Side-chain swaps in a minibinder against a Lachnospiraceae nucleotidyltransferase domain-containing protein

Target sequence: MKKGKTLDMMKLAKIKGEISMEEKDRRELDEIVQAITSVVEIEEIYLFGSFAYGTPTKDSDFDLYVVLVDGIERPLRAIQKMNMAIARMDIRSVDILADESERFHAKCTAMTLERTIYERGIKLYERNIQLSQSMA

Starting binder sequence: MKKTREFLDKMYDLAKKMSPELGSLMKQAKEAFETIVKDAKAAGFDDQYILKILLQIIKQLLHPNPSPDARALLREVEEFVEAQQ

Modelled complex:
């Protein structure tokens, strides 16, 4: 018992601690996604950086990449709108990058940050997500 | 108010000193920065939030081609924003 049980409990507590932080962080991310999708036309949102493939801390920022619907508005204006939409929320800091869908996917064909995000990021939102995601 | 103007003045000065390309890029975005400050003030945001928004715009502008000078500029302006907290 003693040593084996204690070690297992420490491992489980560490894993559950990370899961607990993910639940709170998940709730904040859901609120962020709802806020930014309400102000700009979005195809997809990816979480990247430490929360997606690193070791996040209590002080880590959320890193989001927002794939915008083509031809609606310039990415810089979309970023302005999104940052204003979340500015008053009581949440951890958020870093937002954005580009139109055509440019995002074109960048994924080369060794870019966008390719890493596409391959290793966590998709938080997709327009018309239901059937396409469940069939993939 | 004065902190957002001070931030922008410092950012423009640093960008110009670091390279003609960065200086030109930030100058081209001047109207966007000023519009952001105006819009955020009208919405009741204080300098602390306005600086964070301006920082995000700078990150977007620099992302496509993060040269060593662009990375240095970003680090400097991030430090300015952090010092205001």
């Amino acid at each position: 018992m003693k040593k084996g049980k204690t070690l297992d409990m420490m491992k489980l507590a560490k894993i559950k601690g990370e899961i607990s932080m993910e639940e709170k962080d998940r709730r904040e991310l859901d609120e962020i996604v709802q806020a930014i999708t309400s102000v700009v036309e979005i195809e997809e949102i990816y979480l990247f950086g430490s929360f997606a493939y690193g070791t996040p801390t209590k002080d880590s920022d959320f890193d989001l990449y927002v794939v915008l619907v083509d031809g609606i508005e310039r990415p810089l204006r979309a970023i302005q709108k999104m940052n204003m939409a979340i500015a008053r929320m009581d949440i951890r800091s958020v870093d937002i990058l954005a580009d139109e869908s055509e440019r995002f996917h074109a960048k994924c064909t080369a060794m870019t940050l966008e390719r890493t995000i596409y391959e290793r990021g966590i998709k938080l939102y997709e327009r018309n997500i239901q059937l396409s995601q469940s069939m993939a | 108010m004065k902190k957002t103007r001070e931030f922008l003045d410092k950012m423009y000065d640093l960008a110009k000193k670091m390279s003609p390309e960065l200086g030109s890029l930030m100058k081209q975005a001047k109207e966007a920065f000023e519009t952001i400050v105006k819009d955020a003030k009208a919405a009741g945001f204080d300098d602390q939030y306005i600086l964070k928004i301006l920082l995000q715009i700078i990150k977007q502008l620099l992302h496509p081609n993060p040269s060593p000078d662009a990375r240095a500029l970003l680090r400097e302006v991030e430090e300015f924003v952090e010092a205001q907290q």

All structures and effects on binding described here were predicted by computation, and none was measured.

Variant 1. The first swap was Gln60→Asn, in the binder's third helix. The glutamine lay against target Leu76 and Ile79 and hydrogen-bonded to the backbone of Ala98. The predicted interaction lost strength against the parent, the best design so far, which here was the starting binder. Asparagine kept the hydrogen bond but traded Leu76 for Leu97, apparently a poor exchange in this setting.

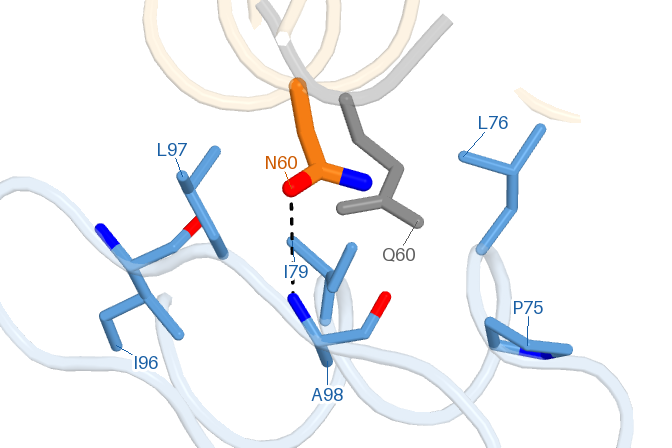
Gln60→Asn near target Leu76, Ile79, Leu97 and Ala98, with the old side chain gray, the new one orange and target residues blue. Only one of the repeated predictions is pictured each time, with dashes for its possible hydrogen bonds; the text counts only contacts that most of the models share.

Variant 2. Tyr49→His + Ile53→Asn changed two residues of helix 3, which respectively rested on target Ala87 and grazed Asn83 and Met84. The pair left predicted binding about as it was, and the parent stayed. His49 shifted to Met84, while Asn53 met Gln80 and hydrogen-bonded to Asn83. The effects may have been small or may have cancelled.

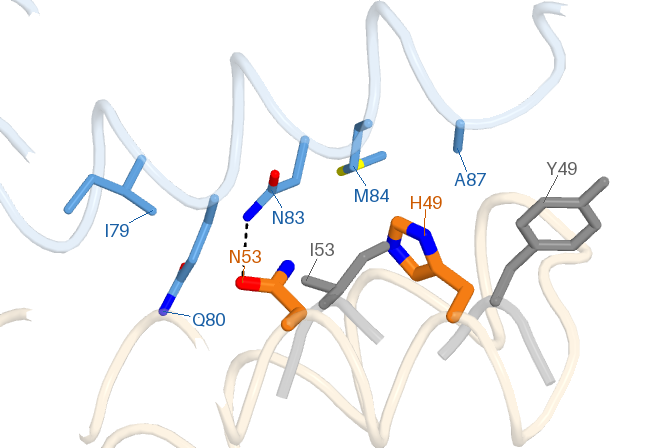
Tyr49→His + Ile53→Asn beside target Gln80, Asn83, Met84 and Ala87.

Variant 3. His63→Met replaced a helix 3 ring that sat against target Leu97 and Leu113 and hydrogen-bonded to Glu114. Predicted binding suffered. The variant could not be placed reliably on the target, so contacts offered no explanation, although methionine lacks both the ring and its polar nitrogens.

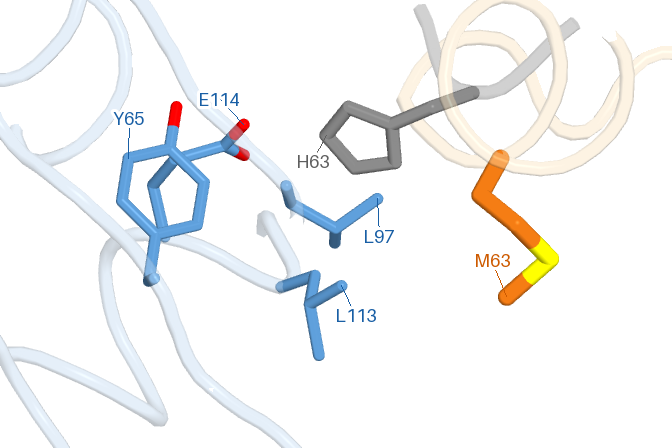
His63→Met with target Leu97, Leu113 and Glu114.

Variant 4. His63→Trp put a larger ring in place of the same histidine. The modelled interaction was weaker than the parent's. Tryptophan still touched both target leucines but made no bond to Glu114. Despite some new packing elsewhere, binder Gln56 also lost its hydrogen bond to the target's Ile96 backbone, suggesting that the bulk disturbed the helix's fit.

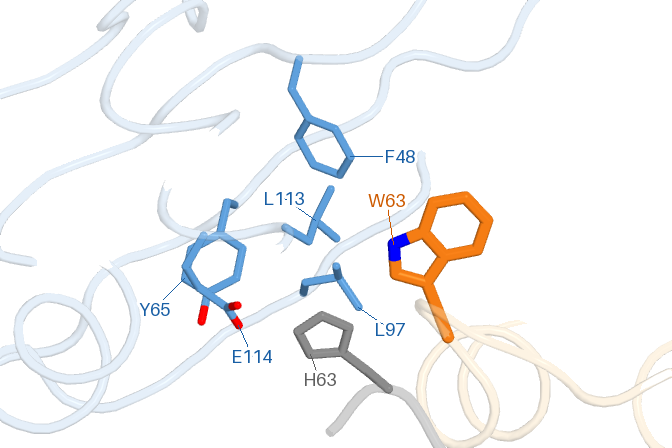
His63→Trp among target Phe48, Tyr65, Leu97, Leu113 and Glu114.

Variant 5. Next came Phe45→Leu + Tyr49→His. Phe45, in the loop before helix 3, covered target Met84, Ala87 and Arg88, while Tyr49 leaned on Ala87. Together the swaps greatly strengthened predicted binding, and this variant became the parent. Leu45 retained Ala87 and Arg88, and His49 added a hydrogen bond to the Ala87 backbone. Smaller side chains may have let this corner settle better, but neither swap was tested alone.

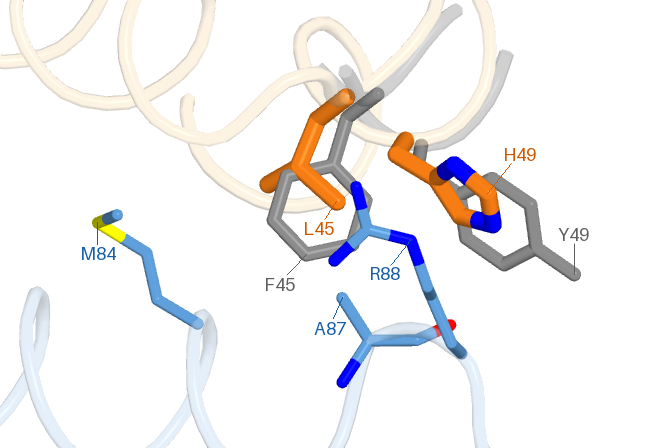
Phe45→Leu + Tyr49→His next to target Met84, Ala87 and Arg88.

Variant 6. His49→Phe + Ile53→Asn altered the histidine bonded to target Ala87 and an isoleucine now resting on Asn83 and Met84. Computed binding declined. Phe49 spread over Asn83, Met84 and Ala87 without the backbone bond, and Asn53 bonded to Asn83. New hydrogen bonds formed toward the target's Ser93 and Val94, but binder Gln56 released Asp95. The added bonds apparently did not repay the lost ones.

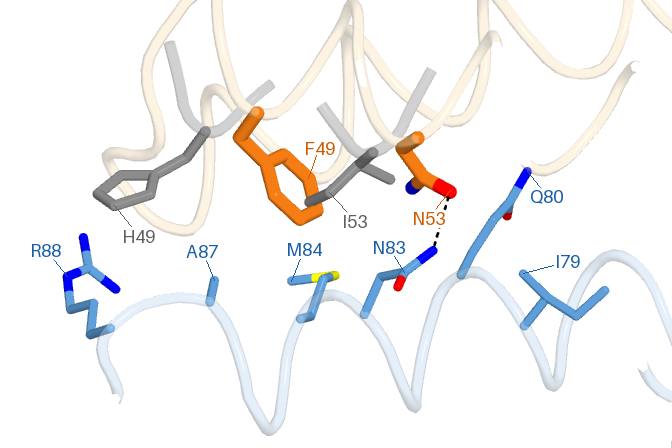
His49→Phe + Ile53→Asn facing target Asn83, Met84 and Ala87.

Variant 7. Ala40→Ile enlarged a helix 2 residue that only brushed target Met84. The predicted interaction lost strength relative to the parent. Ile40 did press on Met84, and binder Ile53 reached Gln80, so the contacts did not explain the loss. There may have been little room for a branched side chain.

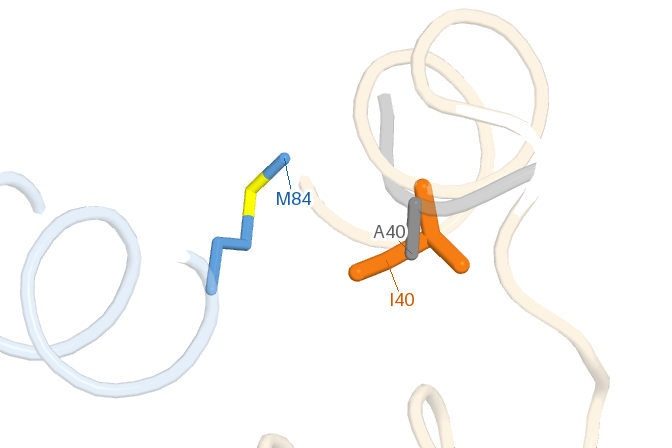
Ala40→Ile opposite target Met84.

Variant 8. Gln60→Asn was tried on the parent carrying Leu45 and His49, where the glutamine still touched target Leu76, Ile79 and the Ala98 backbone. The swap strengthened predicted binding and was carried forward. Asn60 lay against Ile79 and Leu97 and now hydrogen-bonded to the backbones of both Ile96 and Ala98. The Ile96 bond, absent in variant 1, plausibly made the difference: a short amide can pair with a strand's edge, but only if its helix holds it in position.

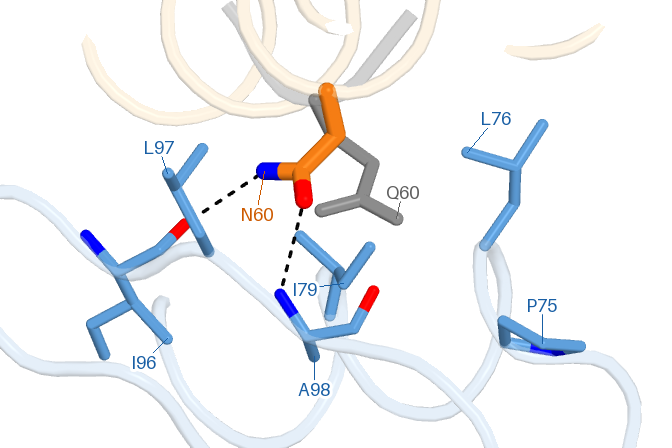
Gln60→Asn alongside target Ile79, Ile96, Leu97 and Ala98.

Variant 9. Gly44→Pro + His63→Asp changed a loop glycine whose backbone bonded to target Arg88, and the histidine lying on Leu97 and Leu113. Predicted binding suffered badly. Pro44 kept its bond, but binder Ala43 lost its own to Arg88, Leu45 left Ala87, and Asp63 found no lasting partner. Proline may have distorted the loop, and a carboxylate probably suited the leucines and nearby Glu114 poorly.

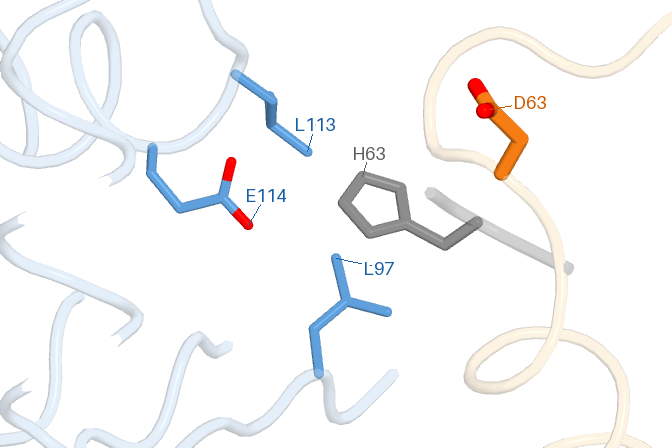
His63→Asp near target Leu97, Leu113 and Glu114.

Variant 10. Ile57→Phe + Lys59→Thr fell in helix 3, where Ile57 nestled against target Leu76, Ile79 and Gln80 and Lys59 formed a salt bridge with Asp95. The modelled interaction fell far below the parent's. Phe57 retained only Leu76, and Thr59 merely skimmed Leu97. Either the poorer packing or the missing charge pair could have been responsible.

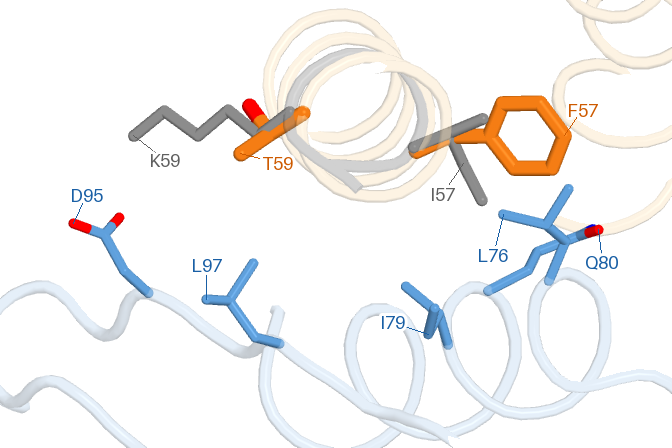
Ile57→Phe + Lys59→Thr with target Leu76, Ile79, Gln80, Asp95 and Leu97.

Variant 11. Gln56→Ser shortened a helix 3 side chain that lay along target Asn83 and hydrogen-bonded to Asp95 and the Ile96 backbone. This weakened predicted binding sharply. Serine bonded only to Asn83, and neighboring binder residues lost packing on Gln80 and Met84. Glutamine's length probably let it span the target's helix and strand, steadying the contacts around it.

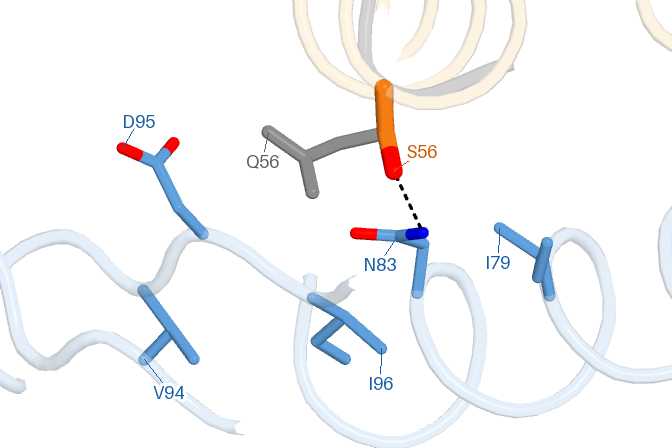
Gln56→Ser amid target Asn83, Val94, Asp95 and Ile96.

Variant 12. Ile36→Asp + Asn60→Asp replaced a helix 2 residue resting on target Gln80 and the amide bonded to the Ile96 and Ala98 backbones. Computed binding dropped steeply, and no dependable arrangement of the complex emerged. Burying charge is costly, and aspartate cannot donate a side-chain hydrogen bond as asparagine can, but the harm could not be assigned to either swap.

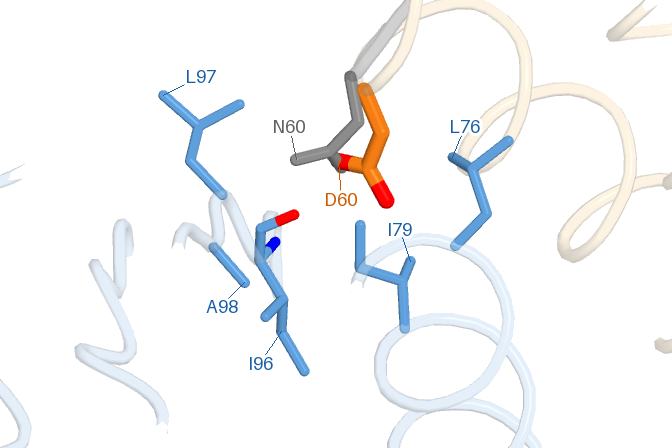
Asn60→Asp, overlaid on the parent's pose, near target Ile79, Ile96, Leu97 and Ala98.

Variant 13. Ile36→Phe + Ile57→Thr exchanged the isoleucines that both touched target Gln80, with Ile57 also meeting Leu76 and Ile79. The predicted interaction was much weaker than the parent's. Phe36 added Met84, but Thr57 lost Ile79, binder Asp39 lost its hydrogen bond to Gln80, and Leu45 slipped off Met84 and Ala87. Enlarging one side chain while shrinking the other may have shifted the binder along the target helix.

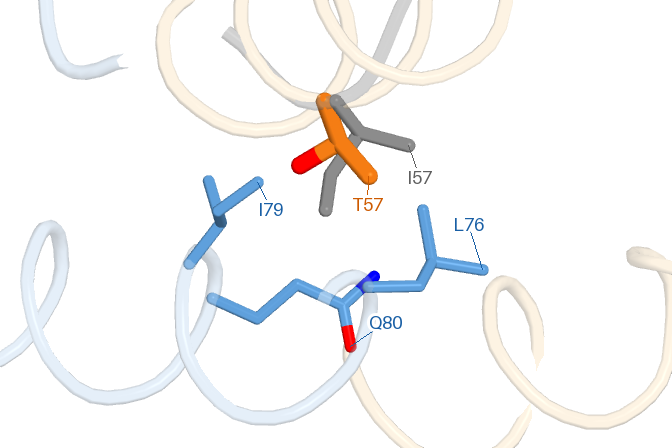
Ile57→Thr against target Leu76, Ile79 and Gln80.

Variant 14. Lys59→His + Asn60→Lys changed the partner of target Asp95 and the adjacent amide bonded to Ile96 and Ala98. The pair greatly weakened predicted binding. His59 made no salt bridge, and Lys60 kept the Ala98 bond but not the Ile96 one, while coming close to the target's Lys107. Moving the positive charge along by one position seemed to exchange attraction for repulsion.

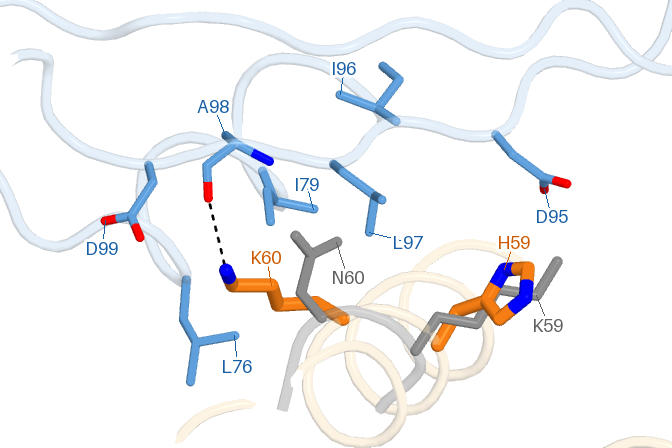
Lys59→His + Asn60→Lys beside target Ile79, Asp95, Ile96 and Ala98.

Variant 15. Ala40→Tyr placed an aromatic ring where alanine had scarcely reached target Met84. Predicted binding suffered severely, and the binder's placement became uncertain. Taken with the smaller loss for isoleucine, this suggested a tight space that penalized side chains more as they grew.

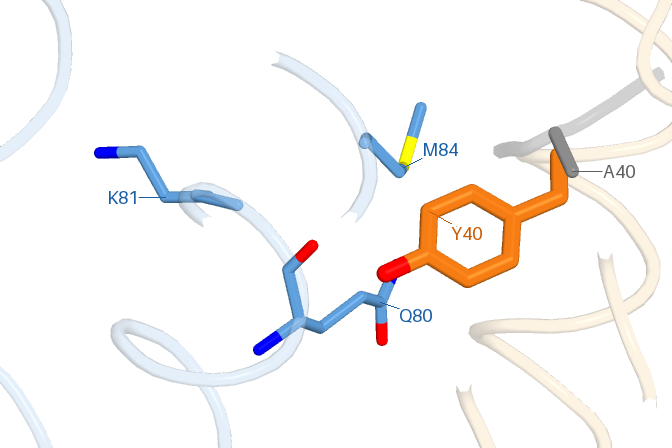
Ala40→Tyr, superimposed on the parent's pose, with target Gln80, Lys81 and Met84.

Variant 16. His49→Trp replaced the ring that touched target Ala87 and hydrogen-bonded to its backbone. The computed interaction lost strength against the parent. Tryptophan lay on Ala87 and Arg88 without that bond, and binder Ile57 came away from Gln80. As with phenylalanine in variant 6, wider contact apparently could not replace a well-placed hydrogen bond.

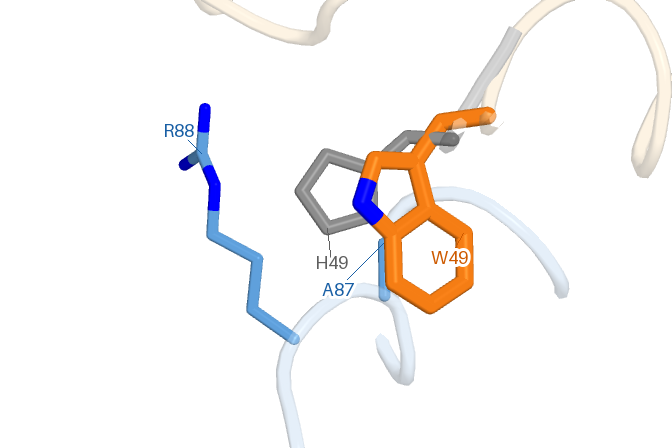
His49→Trp by target Ala87 and Arg88.

Variant 17. Asp39→Lys reversed the charge of a helix 2 residue that, in this parent, formed a salt bridge with target Arg77, hydrogen-bonded to Gln80 and touched Met84. The swap weakened predicted binding by a wide margin. Lys39 kept Met84 but lost both polar interactions and sat near Arg77, where like charges probably repelled.

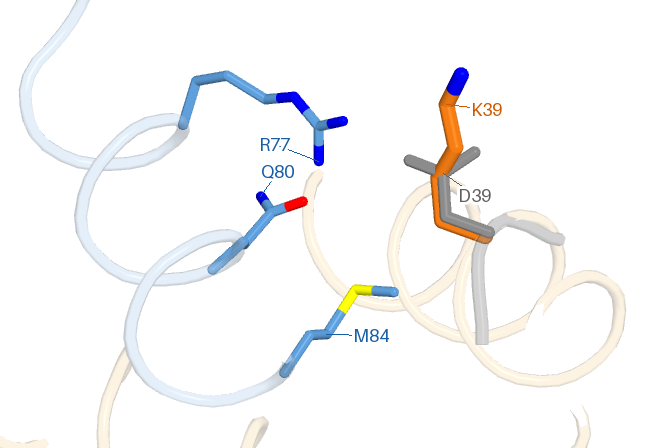
Asp39→Lys facing target Arg77, Gln80 and Met84.

The best design was variant 8, carrying Phe45→Leu + Tyr49→His + Gln60→Asn. It was predicted to bind far better than the starting binder, with a confidently modelled interface.

Final binder sequence: MKKTREFLDKMYDLAKKMSPELGSLMKQAKEAFETIVKDAKAAGLDDQHILKILLQIIKNLLHPNPSPDARALLREVEEFVEAQQ

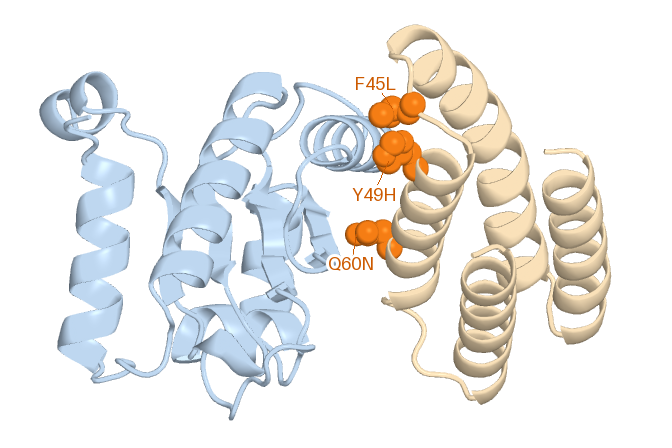
The final complex, with the target pale blue, the binder pale orange and side chains that differ from the start as orange spheres.

Along the target's strands, the predictions favored precisely placed polar groups on the binder: a long amide at 56 for Asp95 and the Ile96 backbone, lysine at 59 for Asp95, and histidine at 63 against Leu97 and Leu113. A short amide at 60 was preferred only once Leu45 and His49 were present.

Along the target's helix, they favored an acid at binder position 39 for Arg77 and Gln80, alanine at 40, and leucine at 45 together with histidine at 49 around Ala87. The best design also kept aliphatic side chains at 36, 53, 57 and 61 over the surface from Leu76 to Met84, and the backbone of Ala43 and Gly44 bonded to Arg88, though these were never varied singly.

The predictions disfavored bulk at 40, tryptophan at 49 or 63, methionine at 63, a short side chain at 56 and positive charge at 39. Charge at 60, proline at 44 and replacements for Ile36, Ile57 or Lys59 also fared poorly, but only as parts of paired swaps.